# Reading a nanobody interface with gamma-glutamylcyclotransferase

The target, a gamma-glutamylcyclotransferase from Bacillota (possibly one domain of it): MRYYFAYGSNMNLEQMARRCPDAEAVGRCVLKDYRLAFRGNRTGWGVASILPEPGKEVQGLLWKITPKCEKSLDFYEGYPNLYGKKEVTVRTKTGEQANVAVYQLH

The starting nanobody: QVQLVESGGGLVQAGGSLRLSCAASGSISSFKAMGWYRQAPGKQRELVAAINFVGQLMYADSVKGRFTLSRDNAKNTVYLQMNSLKPEDTAVYYCNVERPGDYWGQGTQVTVSS

Here is the predicted structure of the unmutated complex.
Amino acid sequence: MRYYFAYGSNMNLEQMARRCPDAEAVGRCVLKDYRLAFRGNRTGWGVASILPEPGKEVQGLLWKITPKCEKSLDFYEGYPNLYGKKEVTVRTKTGEQANVAVYQLH
Amino acid sequence: QVQLVESGGGLVQAGGSLRLSCAASGSISSFKAMGWYRQAPGKQRELVAAINFVGQLMYADSVKGRFTLSRDNAKNTVYLQMNSLKPEDTAVYYCNVERPGDYWGQGTQVTVSS
């Protein structure tokens, strides 16, 4: 199991259950010193990302995921072609959680 | 806004083959993902195969090596070649397109007799 921070479409519980049946929603959390950003694409639909910005924060959902779940998420995020993946620390109700995976546009 | 036209289902004996197709139309120019799910009576809908916008493929373990998904990029059409069919493959097969939101076909029945 590892932790994953969702700030876009995977905050939708129904969609996440379909993509990652074994994932467990932990709860809402905050990623500090980042801001939410949107990029257009040639298809006319935007893609969400995060950008470093001191003093800002991004609201999201913390998940516990299996290796099979991560493989599915990599597929839907177009990793490694569209999104990269990195580890962050998020703030939850009970404190900080380190080693949290997040997808970020290149 | 996206219309999905499915075809190719039917009745086939175990060990046989079928080819499903799904053409997307309407205002769509590309998709996050496109593919097939299936639902047998009394079961939840499950992923069979999908292709994402960069051309990567994903298959359910139960169909890997037997089913092949392909895409005609010019037509926004996906094909599911189903070989070595088993009675356990009997289900309604749904075409799915993901973009902001989900789009589903009406479903096509595949029945595999022993």

The site combined helical target residues (R18, R19, S72, F75, Y76) with loop residues (T43, W45, G78, N81, L82). The binder's CDR1 lay against target T43 and W45, and its CDR2 ran across the surface from S72 to L82. CDR3 reached target R18, R19, W45 and Y76, with framework residues also touching R18 and Y76.

All structures and effects here came from a prediction model and may not reflect real binding. Numbering is sequential along each chain and follows no antibody scheme. Each step mutated the best binder so far, called the parent sequence, and was compared with it.

## Step 1: N52->D

N52->D is worth a look, because it severely impaired predicted binding. In CDR2, N52 had rested against target F75 and hydrogen-bonded to its backbone, whereas the variant had no reliable bound arrangement. Aspartate has nearly the shape of asparagine, but it is charged and lacks the amide's hydrogen-bond donor, which may have been needed here. N52 was retained.

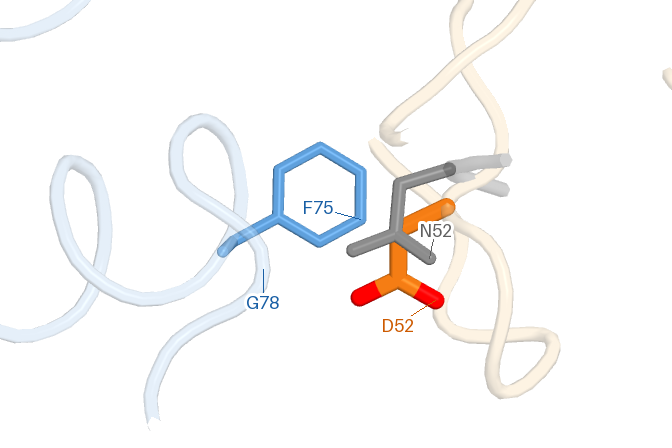
N52->D is shown near target F75 and G78, with the old side chain gray, the new one orange and target residues blue. Only one of the repeated predictions is pictured each time, with dashes for its possible hydrogen bonds; the discussion ignores those that don't recur across predictions.

## Step 2: S30->V and N52->M

The variant with S30->V and N52->M was assessed next, and its predicted binding was far weaker than that of the parent sequence. Binder S30 in CDR1 had touched target T43, and N52 had held the backbone of target F75. The model could no longer place the binder with confidence. Methionine cannot replace an amide's hydrogen bond, which fits step 1, although valine may have contributed too. Both mutations were dropped.

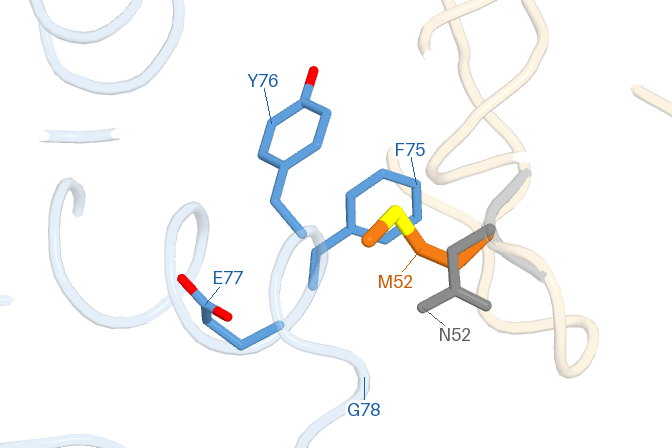
N52->M, laid onto the earlier design's pose, is shown with target F75, Y76, E77 and G78.

## Step 3: R99->Y and P100->R

Applied to the parent sequence, R99->Y and P100->R favored binding in the model. In CDR3, R99 had made no lasting contact, and P100 had leaned on target W45. The new Y99 hydrogen-bonded to the backbone of target T43 and lay against G44 and W45. R100 also packed against G44 and W45, and bonded to the G44 backbone.

A loop with exposed backbone beside a tryptophan offers both polar partners and a flat surface, and the pair seemed to exploit both. The variant became the parent sequence.

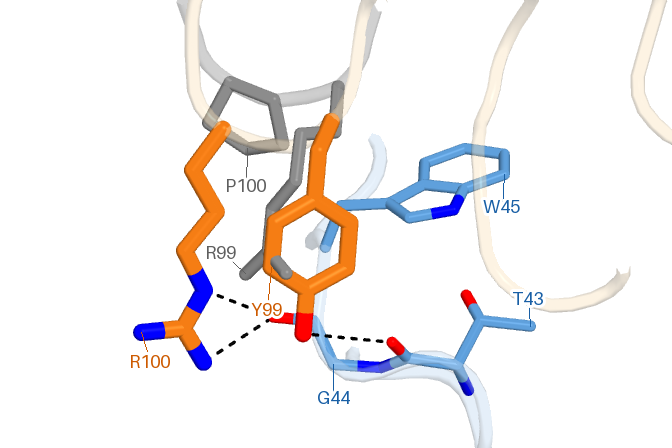
R99->Y and P100->R are shown with target T43, G44 and W45.

## Step 4: K32->I

Here K32->I lowered predicted binding sharply. K32 in CDR1 had packed against target W45 while sitting near target R19, another positive charge. Removing that repulsion might seem helpful, yet no dependable complex emerged. Perhaps lysine's long, flexible chain fitted along the tryptophan in a way that branched isoleucine could not. K32 stayed.

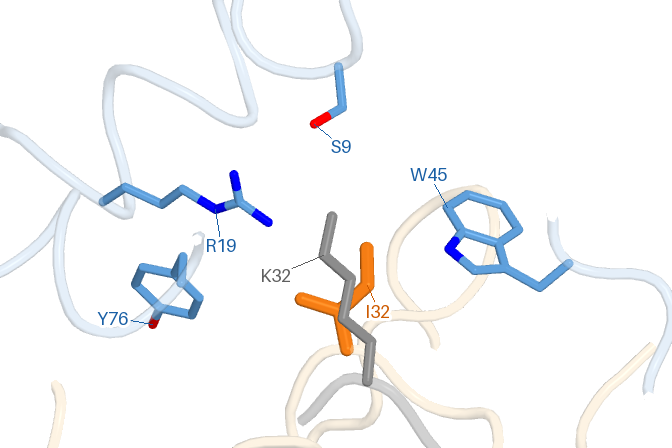
K32->I is shown with target S9, R19, W45 and Y76.

## Step 5: D102->Q

D102->Q had little or no effect on predicted binding. D102 in CDR3 had formed a salt bridge with target R18, while glutamine only grazed target Q15 and R18. The bridge therefore appeared dispensable, possibly because exposed charges gain little by exchanging water for each other. The parent sequence was unchanged.

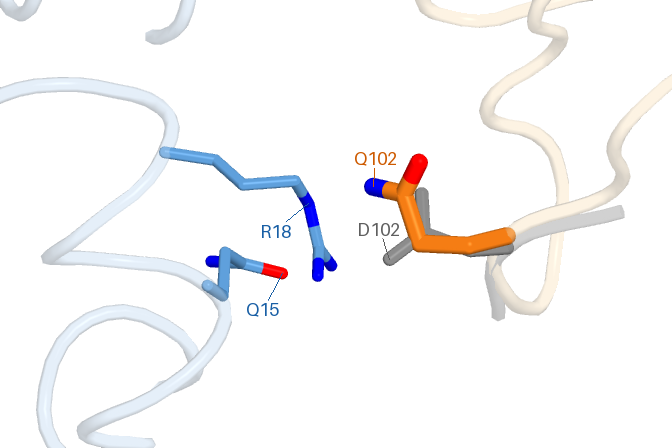
D102->Q is shown with target Q15 and R18.

## Step 6: S29->R and R100->H

Carrying S29->R and R100->H, the binder formed a modelled interaction that roughly matched that of the parent sequence. Position 29 in CDR1 only brushed target T43, as either serine or arginine. H100 kept the hydrogen bond to the target G44 backbone and the packing against G44 and W45, suggesting that these contacts did not require arginine. Neither mutation was carried forward.

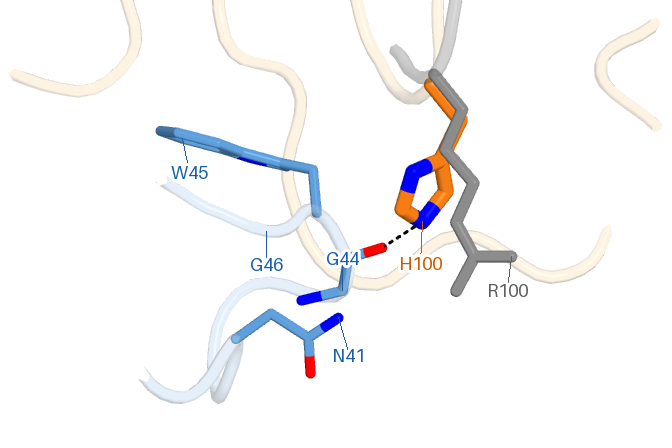
R100->H is shown with target N41, G44, W45 and G46.

## Step 7: M58->V and Y99->N

The pairing of M58->V and Y99->N deserves a look, because it greatly impaired computed binding. M58 in CDR2 had covered target S72, F75 and Y76, while binder Y99 had engaged the T43 to W45 loop. With both side chains shortened, the binder found no convincing position. Valine may have fallen short of the helix, or asparagine may have missed the packing of an aromatic ring. The pair was discarded.

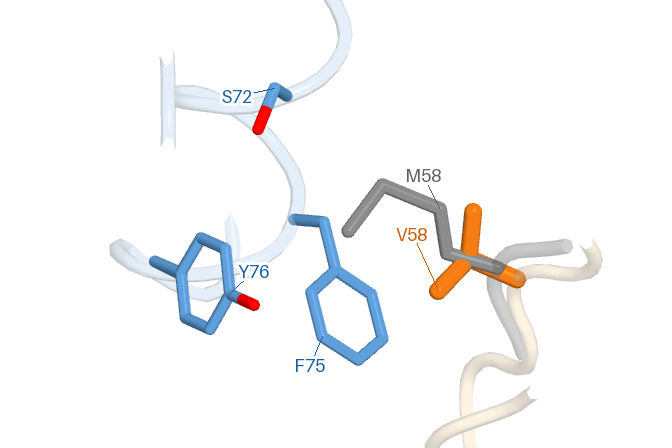
M58->V is shown with target S72, F75 and Y76.

## Step 8: S30->T

For the S30->T variant, predicted binding was on par with that of the parent sequence. Like serine, threonine touched target T43 and hydrogen-bonded through its own backbone to target W45, so the extra methyl group was apparently tolerated. Elsewhere, a salt bridge between binder D61 and target K68 disappeared without evident cost. S30 remained.

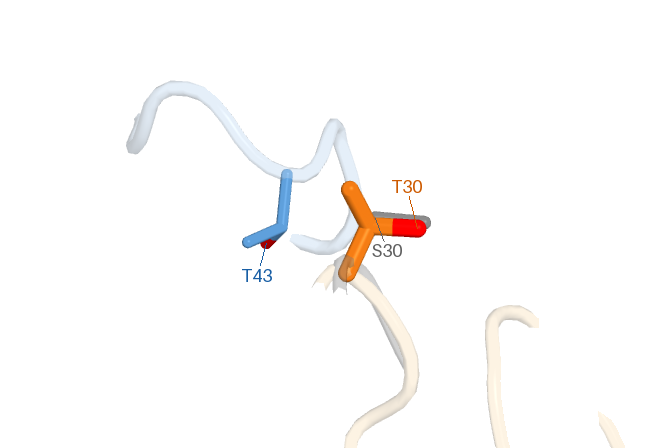
S30->T is shown with target T43.

## Step 9: Q56->W and R100->P

Applied together, Q56->W and R100->P were about neutral for predicted binding. Q56 in CDR2 had hydrogen-bonded to the backbone of target Y79. Tryptophan instead spread over target F75, G78, Y79 and N81, and binder F53 picked up contact with target E77. Back as proline, position 100 lost its hold on target G44 but still touched W45.

Added packing may have offset the lost hydrogen bonds, or neither change may have mattered much. The parent sequence stood.

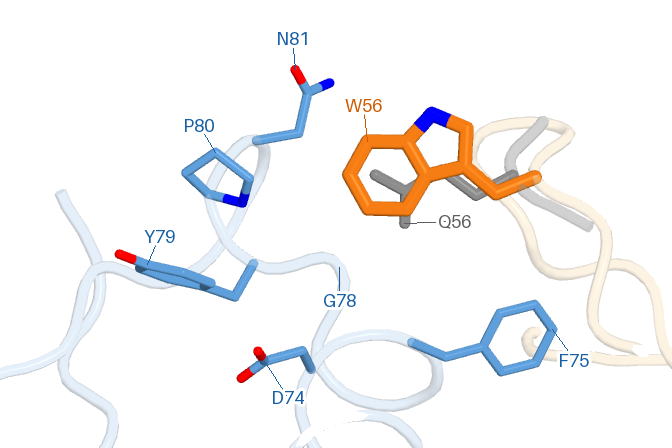
Q56->W is shown with target D74, F75, G78, Y79, P80 and N81.

## Step 10: F53->D and R100->K

Here F53->D and R100->K lowered computed binding drastically, leaving no trustworthy placement. F53 in CDR2 had nestled against target W45, G78 and L82, and binder R100 had contacted G44 and W45. Position 100 had already accepted histidine and proline in other combinations, so the likelier cause was exchanging a ring for a carboxylate in a largely nonpolar patch. That was not tested alone, and both mutations were set aside.

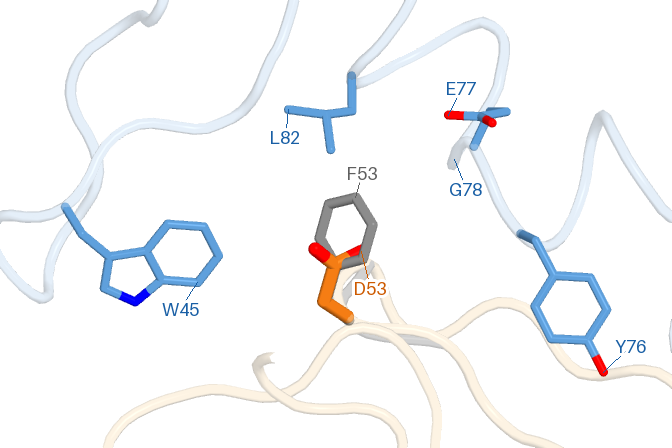
F53->D is shown with target W45, Y76, E77, G78 and L82.

## Step 11: V54->D

V54->D weakened predicted binding. V54 in CDR2 had touched target N81, and aspartate kept that contact while adding a hydrogen bond to it. However, the binder shifted. Its K32 left target W45 and R19 to form a salt bridge with E77, its S30 lost packing against T43, and its E98 gained packing against R19.

The new polar contacts apparently did not repay the disturbance around CDR1, a reminder to judge a hydrogen bond in the context of the whole interface. V54 was kept.

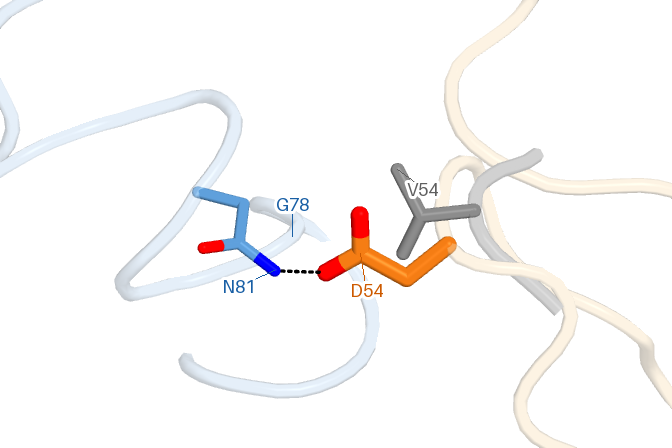
V54->D is shown with target G78 and N81.

## Step 12: S30->G and Q56->W

Carrying S30->G and Q56->W, the binder formed a far weaker predicted interaction than the parent sequence did. G30 scarcely reached target T43 and lost the backbone hydrogen bond to W45. W56 traded glutamine's bond to target Y79 for packing on F75 and Y79. Binder K32 gained a salt bridge with target E77, and binder M58 lost touch with S72.

Since W56 had been tolerated in step 9, glycine was the stronger suspect, perhaps because it loosened CDR1. W56 had a different partner mutation then, so this remained an inference. Neither was adopted.

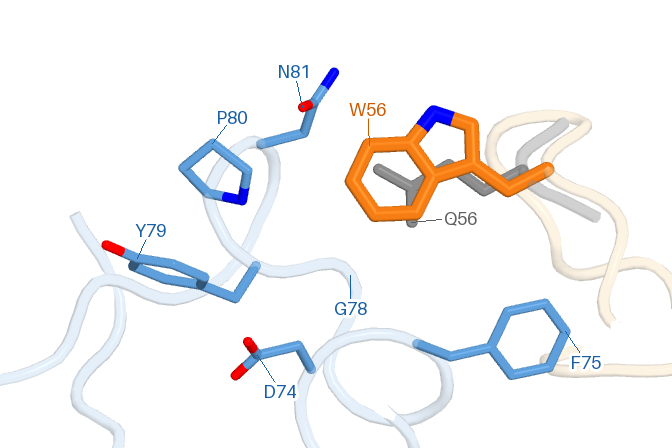
Q56->W is shown with target D74, F75, G78, Y79, P80 and N81.

## Step 13: M58->L

M58->L is worth a look, because it improved predicted binding. Methionine had lain against target S72, F75 and Y76, while leucine lay against K71, S72 and F75. Binder A33 gained contact with target F75, although binder K64 came near the like-charged target K71.

Leucine is hydrophobic and less flexible than methionine, and it reaches farther than the valine of step 7. It may therefore have seated the binder more snugly on this helix. The variant became the parent sequence.

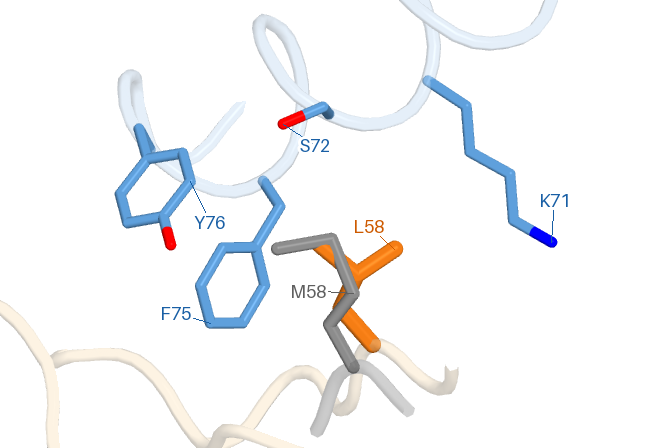
M58->L is shown with target K71, S72, F75 and Y76.

## Step 14: V54->L and D102->V

With V54->L and D102->V, the binding assessed by the model was stronger than that of the parent sequence. L54 kept contact with target N81 and extended to G78. V102 replaced the salt bridge to target R18 with packing against it. Meanwhile, binder E98 regained contacts seen in the starting design: a salt bridge with target R18 and packing against Y76.

A longer nonpolar residue plausibly suited position 54, where aspartate had fared poorly, and valine could use the hydrocarbon part of the target arginine. Their separate contributions were unknown, and both entered the parent sequence.

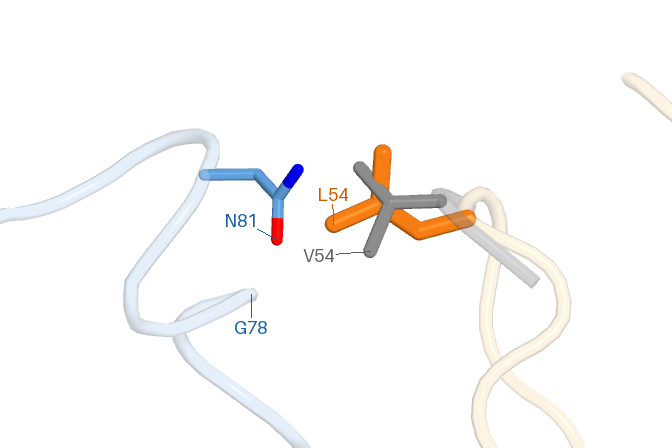
V54->L is shown with target G78 and N81.

## Step 15: I51->T and Y99->A

Applied to the parent sequence, I51->T and Y99->A disfavored binding in the prediction. Position 51 in CDR2 was only marginally in touch with target F75, before and after. A99 lost tyrosine's hydrogen bond to the target T43 backbone and its packing on W45, and binder E98 slipped off target Y76. Removing the tyrosine offered the simpler explanation, though threonine could have altered the binder's own packing. Both mutations were rejected.

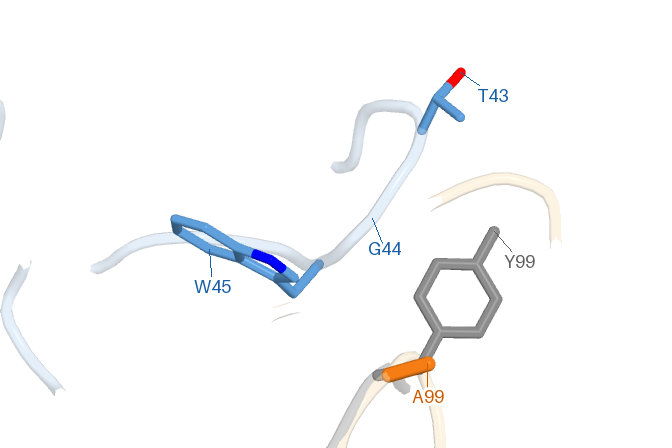
Y99->A is shown with target T43, G44 and W45.

## Step 16: N52->L and V102->Y

Here N52->L and V102->Y lowered predicted binding steeply, and no credible bound structure resulted. Leucine could not reproduce the hydrogen bond from N52 to the target F75 backbone, consistent with steps 1 and 2. Tyrosine might also have been too bulky where V102 had rested on target R18. The parent sequence was retained.

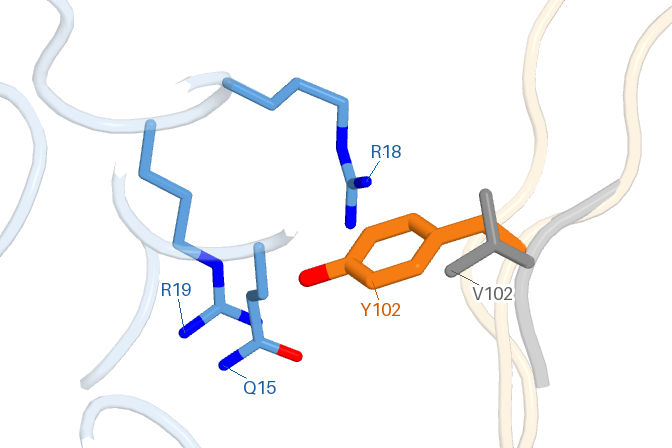
V102->Y, laid onto the earlier design's pose, is shown with target Q15, R18 and R19.

## Step 17: K32->T and F53->P

K32->T and F53->P greatly weakened predicted binding, and the binder's position became uncertain. Both original residues had packed against target W45, with F53 also reaching G78 and L82. Their shorter replacements probably left that surface uncovered, and proline may have distorted CDR2. Neither was kept.

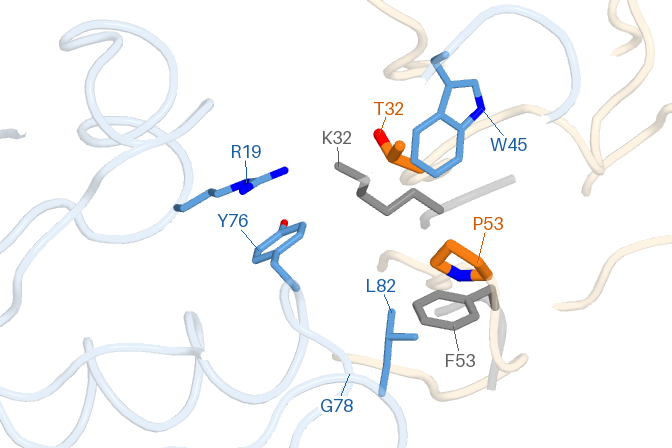
K32->T and F53->P are shown with target R19, W45, Y76, G78 and L82.

## The resulting design

The best design came from step 14 and carried V54->L, M58->L, R99->Y, P100->R and D102->V. Its interface was modelled with confidence, and it was predicted to bind far better than the starting nanobody.

Its sequence: QVQLVESGGGLVQAGGSLRLSCAASGSISSFKAMGWYRQAPGKQRELVAAINFLGQLLYADSVKGRFTLSRDNAKNTVYLQMNSLKPEDTAVYYCNVEYRGVYWGQGTQVTVSS

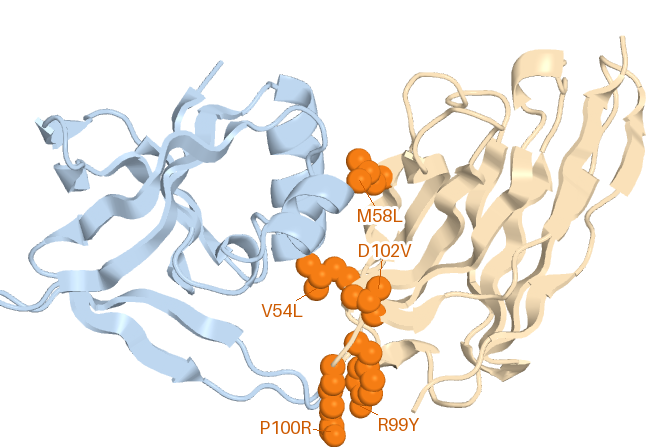
The whole final complex is shown with the target pale blue, the binder pale orange and side chains that differ from the start as orange spheres.

## What this target wants from a binder

Around target W45, the predictions favored a long lysine at binder position 32, an aromatic ring at 53 and a tyrosine at 99 that also reached the T43 backbone. Position 30 accepted serine or threonine, while position 100 appeared more permissive.

Around target F75 and the following loop, they favored the amide of binder N52 for backbone hydrogen bonding, with leucines at 58 and, in a paired change, 54. At target R18 and R19, binder E98 supplied the salt bridges, with Y37 and W104 packing on R18. These binder residues were never varied, but position 102 needed no charge and accommodated valine.

The predictions argued against replacing binder K32 or N52 and against aspartate at 54. On the less direct evidence of paired mutations, they also discouraged glycine at 30, valine at 58 and removing the rings at 53 or 99. Overall, they favored close nonpolar packing and hydrogen bonds to the target's backbone over added charge pairs.